The target is thymidylate kinase from Paenibacillaceae.

Target sequence: MDKDEHIQLLNRHVDYLEQQCNWMDSLGHTKPSTSVFYLLERFHLNHRAAFINSAAIEILEKRLSRLNAHCILLTLTEDVVKPRFIESRSETWKSYVMESHSTVSEACQKFLEDQEKLRMCAKQSLVPTLEINTDEADWDSYAEQILTRIQLNGS

Starting minibinder sequence: MPIILIEHKEPSEVTIKLTLENAKKLGAGEITYFYPNGEIEIIPLGDENAKYKIDPYLDVEKYLQ

Every structure and binding outcome here is a computer prediction, not a laboratory measurement.

## Positions 11 and 55

Q: I'm worried that P to D at position 11 and D to I at position 55 might wreck binding. Should I be?

A: No, predicted binding improves greatly, and this variant becomes the best design so far. In a binder loop, P11 rests against the target's R89 and W93. D11 stays on W93 and pairs its negative charge with R89, a plausible gain. Position 55, in the fourth strand, makes no lasting target contact with either side chain, but the mutations arrive together, so neither can claim the credit.

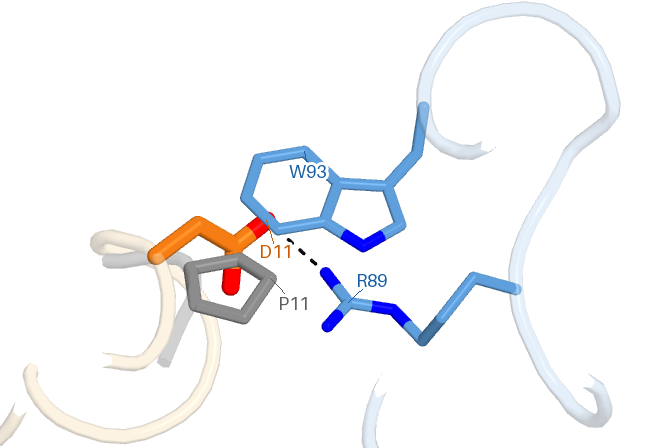
P to D at position 11 near target R89 and W93, with the old side chain gray, the new one orange and target residues blue. Each close-up shows one of several predicted models, with close polar atoms joined by dashes; the text goes by what most predictions agree on, which may be fewer bonds.

## Positions 28 and 34

Q: Do A to Q at position 28 and F to N at position 34 help or hurt?

A: They hurt predicted binding badly, and both are dropped. In the binder's second strand, F34 lies against target H13, Y16, L17, L39 and L40 and makes backbone hydrogen bonds to L39 and E41. Small, polar N34 holds none of these, and the binder shifts. That loss is the likelier cause, since loop position 28 only grazes the target either way.

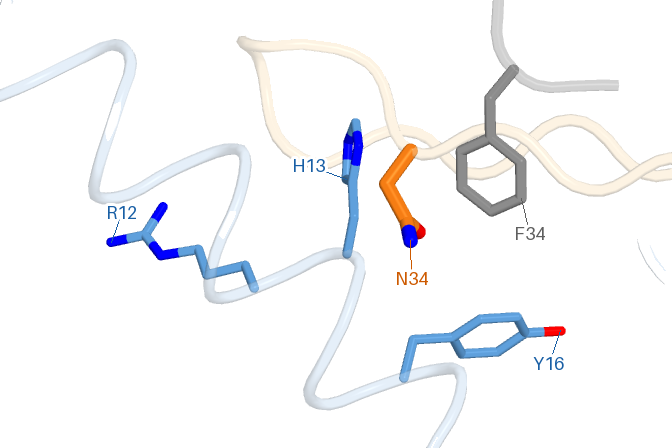
F to N at position 34 near target R12, H13 and Y16, with the old binder overlaid on the new pose.

## Positions 2 and 7

Q: How would you characterise the effect of P to E at position 2 with E to L at position 7?

A: Strongly unfavourable in the prediction, so neither is kept. Both sit in the binder's first strand. E7 hydrogen-bonds to the target backbone from F43 to N46 and pairs with I72 and L74. L7 instead pairs with L40 and R42, formerly the partners of binder I6, suggesting that the strand has slipped. E2 loses P2's backbone bond to target Y38 and lands near the like-charged D25.

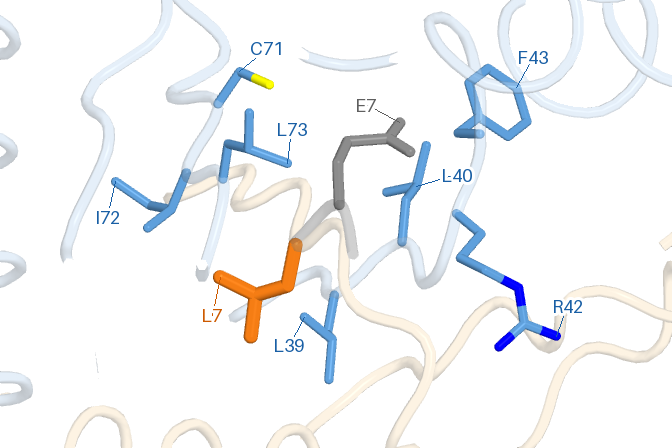
E to L at position 7, with target L39, L40, R42, F43 and C71 to L73.

## Positions 6 and 64

Q: How do I to S at position 6 and L to T at position 64 affect the favourability of binding?

A: It is predicted to fall sharply, and the variant is discarded. The binder's I6 nestles against target L39 and L74. S6 moves to L45 and takes over E7's backbone partners as the binder adopts a different pose. Near the binder's end, T64 loses L64's contacts with target H6 and H47. Either loss of hydrophobic bulk could contribute.

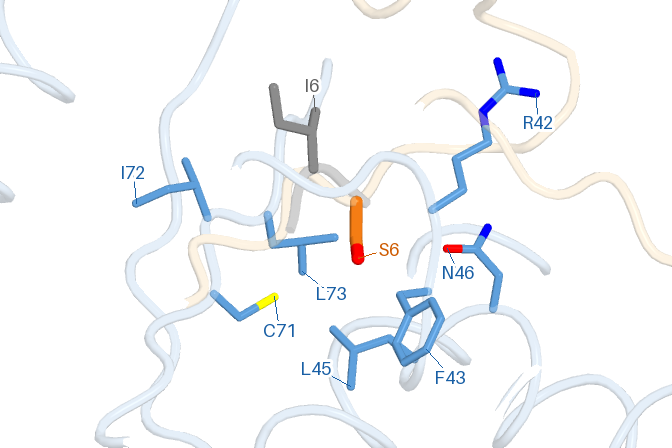
I to S at position 6, with target R42, F43, L45, N46 and C71 to L73.

## Positions 22 and 31

Q: Should I worry that N to L at position 22 and I to V at position 31 will spoil binding?

A: No, predicted binding is about the same, and the best design so far stands. On the binder's first helix, L22 keeps N22's contacts with target F37, A143 and I146 and adds L147. In the second strand, V31 touches target F37 just as I31 does. Leucine suits such greasy surroundings, yet the pair brings no clear gain.

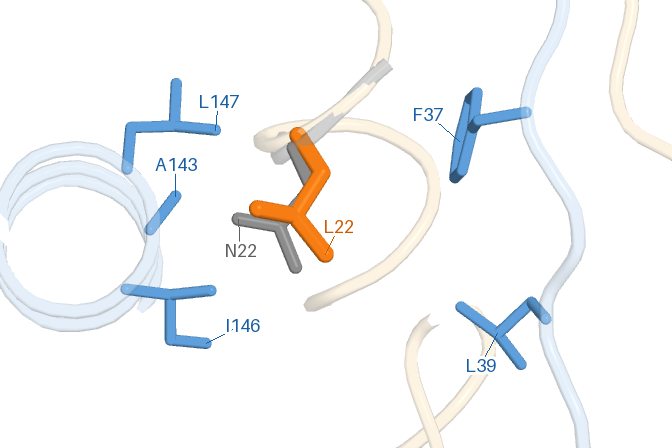
N to L at position 22, with target F37, L39, A143, I146 and L147.

## Position 18

Q: Does L to F at position 18 hurt or help?

A: It hurts predicted binding and is not kept. From the binder's first helix, L18 reaches target L74, Y142, A143 and I146. F18 leaves them all and rests on W139 instead. Both side chains are hydrophobic, so the trouble is probably shape: a broad, rigid ring may not fit where leucine does.

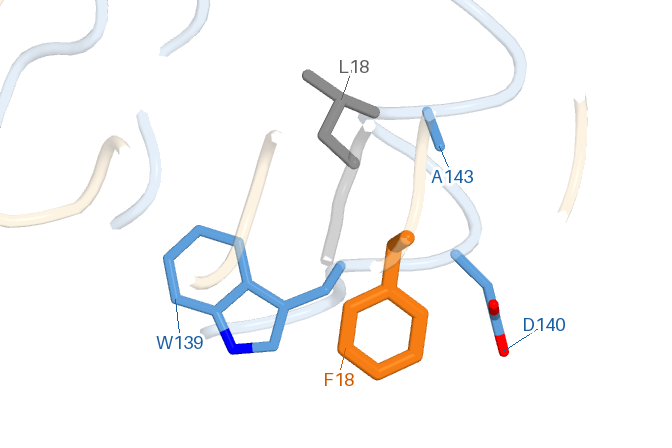
L to F at position 18 near target W139, D140 and A143, with the old binder overlaid on the new pose.

## Positions 18 and 26

Q: What is the effect of L to Y at position 18 together with L to D at position 26?

A: Very unfavourable for predicted binding, so both are dropped. Like phenylalanine, Y18 leaves leucine's site, settling against target W139 and D140. Further along the binder's helix, L26 touches target T34, F37 and L147, whereas D26 only brushes L147. A charge is a poor match for that largely nonpolar patch, and may compound the ring's misfit.

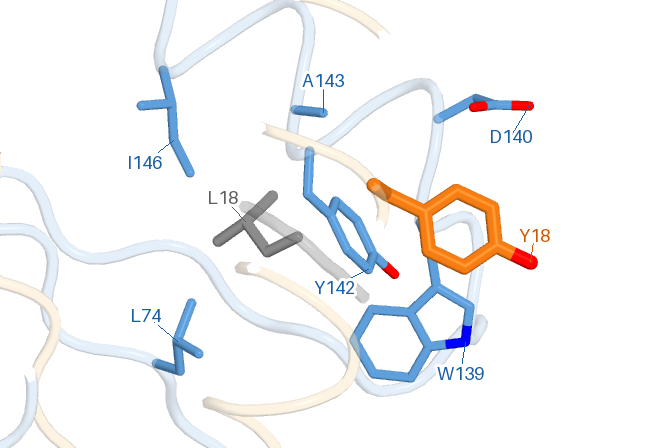
L to Y at position 18, with target L74, W139, D140, Y142, A143 and I146.

## Position 5

Q: Does binding become more or less favourable with L to W at position 5?

A: Much less, the prediction says, and leucine stays. In the binder's first strand, L5 sits among target L40, F43, H44 and C71 and pairs with H70 and I72. W5 instead touches F37, L39, I72 and I146 and pairs with Y38 and L40. Tryptophan seems too large for the original site, forcing the strand to rearrange.

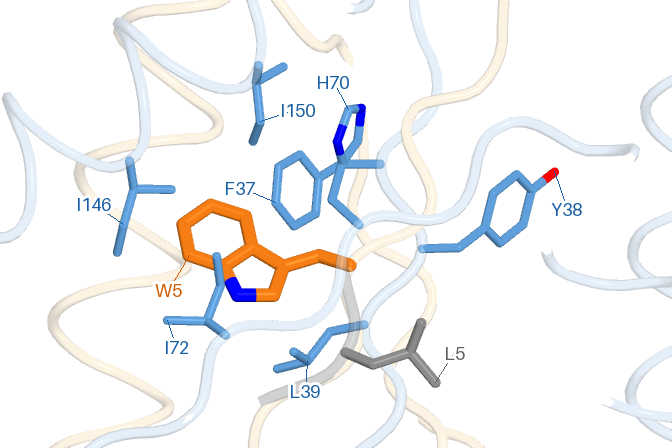
L to W at position 5, with target F37 to L39, H70, I72, I146 and I150.

## Positions 34 and 60

Q: Could F to V at position 34 and V to M at position 60 wreck binding?

A: Yes, binding is predicted to be much worse, and neither is kept. The binder's V34 preserves the backbone bonds but loses side-chain contact with target Y16, L17 and L39. In a binder loop, M60 trades target M1 for H6, L9, L10 and F43. Both replacements for F34 fare badly, which hints that its ring matters, though neither is tested alone.

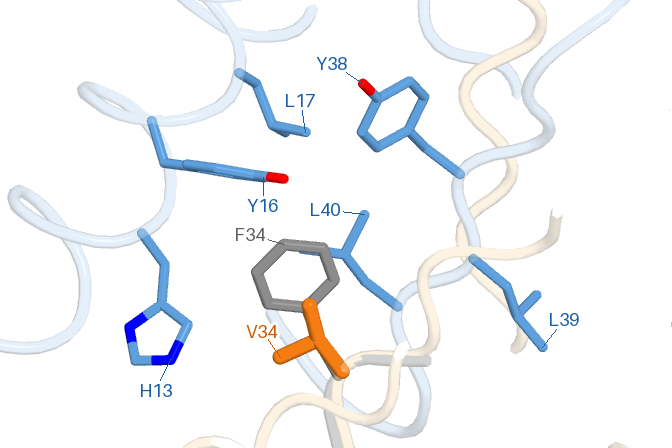
F to V at position 34, with target H13, Y16, L17 and Y38 to L40.

## Position 13

Q: Is E to G at position 13 a help or a hindrance?

A: A hindrance to predicted binding, so it is dropped. The binder's E13 forms a salt bridge with target R89, which G13 hardly reaches, and binder D11 loses its bridge to R89 too. The lost charge need not be the cause, though. Glycine's flexibility tends to destabilise helices, and it may loosen the start of this one and the adjoining loop.

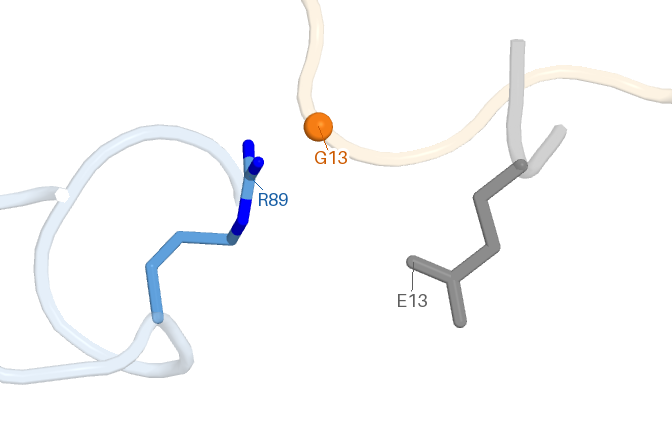
E to G at position 13 near target R89, with the old binder overlaid on the new pose.

## Position 56

Q: How would you describe the effect of P to V at position 56?

A: Favourable: predicted binding improves, making this the best design so far. In the binder's fourth strand, P56 touches target L9, while V56 lies on L39. Binder Y52 also gains contact with target S35. Valine suits strands and restores the backbone NH that proline lacks, which may help this strand settle against the target.

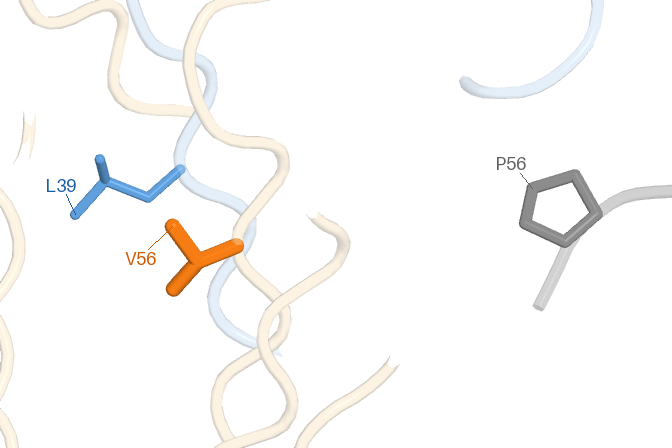
P to V at position 56 near target L39, with the old binder overlaid on the new pose.

## Positions 7 and 9

Q: What do E to V at position 7 and K to L at position 9 do to the favourability of binding?

A: It is predicted to stay about level, and neither is adopted. The binder's V7 gives up glutamate's side-chain hydrogen bonds but keeps the backbone pairing with target I72 and L74, and touches L45, L73 and L118. In the following loop, L9 retains K9's contacts with target F111, D114 and L118 and adds Q115. Hydrophobic packing may compensate, so E7 is replaceable in this combination.

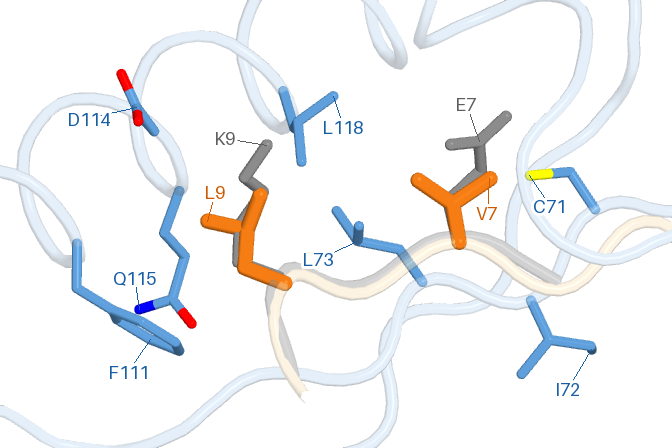
E to V at position 7 and K to L at position 9, with target C71 to L73, F111, D114, Q115 and L118.

## Positions 2 and 61

Q: I'm uneasy about P to Y at position 2 and E to F at position 61. Should I be?

A: No, binding is expected to improve, and this becomes the best design so far. The binder's Y2 keeps proline's contacts with target F37 and Y38, reaches I150 and adds a backbone bond to V36, as a restored NH would allow. In the binder's late loop, E61 only skims target R42, N46 and H47. F61 presses against all three plus A50 and bonds to R42's backbone. Either mutation, or both, could be responsible.

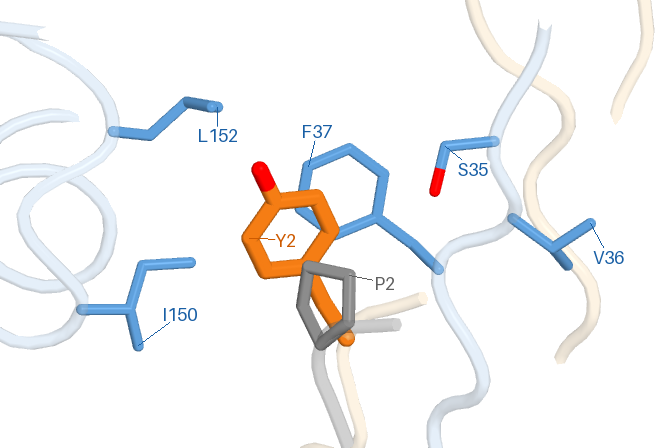
P to Y at position 2, with target S35 to F37, I150 and L152.

## Position 18 again

Q: Does L to V at position 18 help or hurt?

A: Neither: predicted binding hardly changes, and leucine stays. The binder's V18 keeps target Y142 and A143 while letting go of W139 and I146. Set beside the aromatic variants, this suggests the site tolerates a smaller side chain better than a larger one.

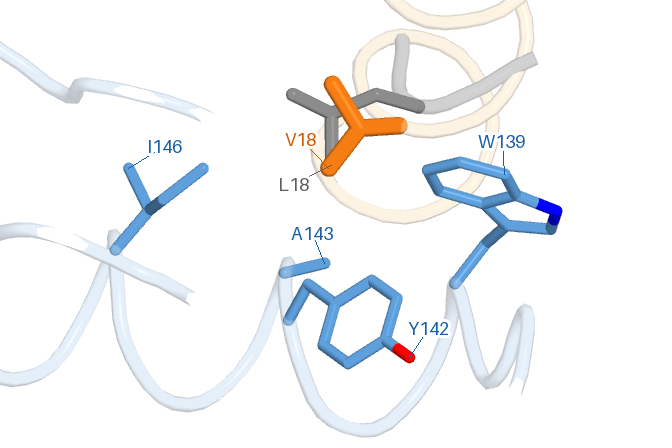
L to V at position 18, with target W139, Y142, A143 and I146.

## Positions 10 and 11

Q: What effect do E to N at position 10 and D to E at position 11 have?

A: Roughly neutral in the prediction, so they are not carried forward. The binder's N10 loses E10's salt bridges to target R84 and R89. Next door, E11 leaves R89 and W93 to take over L76 and the bridge to R84. One acid in this loop apparently covers for the other.

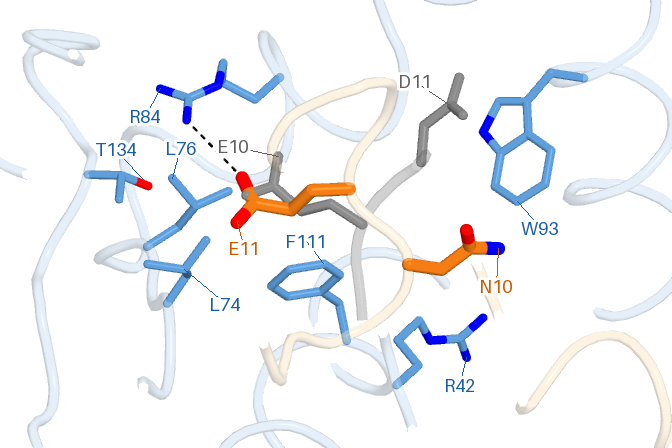
E to N at position 10 and D to E at position 11, with target R42, L74, L76, R84, W93, F111 and T134.

## Positions 13 and 21

Q: How is the favourability of binding affected by E to Q at position 13 and E to D at position 21?

A: It is predicted to be essentially unaffected, and neither is kept. The binder's Q13 loses the salt bridge to target R89. Along the same helix, the shorter D21 withdraws from target W139 and the like-charged D140. The effects could cancel, but glutamine also suits helices, consistent with glycine's problem being flexibility more than charge.

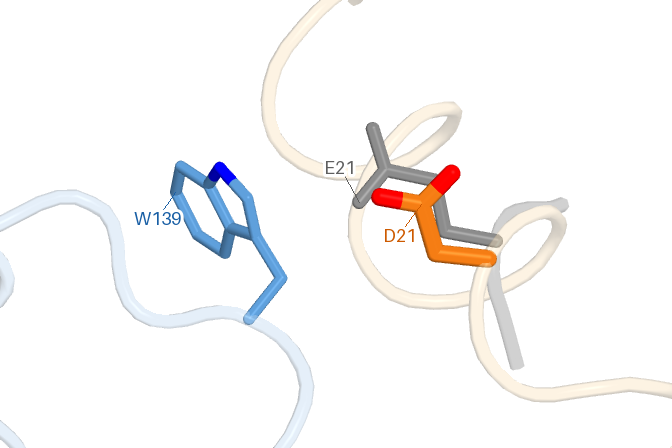
E to D at position 21, beside target W139.

## The overall best design

The best design carries P to Y at position 2, P to D at 11, D to I at 55, P to V at 56 and E to F at 61. Its predicted binding is far better than the starting design's, with a confidently modelled interface.

Final sequence: MYIILIEHKEDSEVTIKLTLENAKKLGAGEITYFYPNGEIEIIPLGDENAKYKIIVYLDVFKYLQ

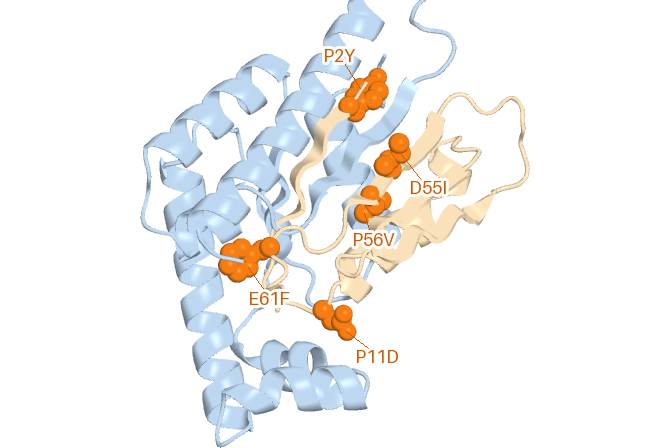
The final complex, with the target pale blue, the binder pale orange and the mutated side chains as orange spheres.

## What this target wants

The predictions favour a first strand paired with the target backbone on both sides, along V36 to R42 and H70 to L74. Medium-sized hydrophobic residues suit binder positions 5 and 6. Position 7 works as glutamate, or as valine alongside L9.

They also favour a second stretch of pairing along target S35 to E41. Binder F34 initially holds part of it, but in the final model the fourth strand takes over, with I55 and V56 against the target and Y57 on target H13 and L40. Strand-friendly residues at binder positions 2 and 56 and an aromatic at 61 accompany predicted gains.

On the binder's helix, the predictions favour leucine or valine at 18, a helix-friendly residue at 13 and probably a hydrophobic one at 26. An acid at 10 or 11 suits target R84 and R89, although individual salt bridges appear dispensable.

They disfavour tryptophan at 5, aromatic rings at 18, glycine at 13 and combinations that knock the first strand out of register.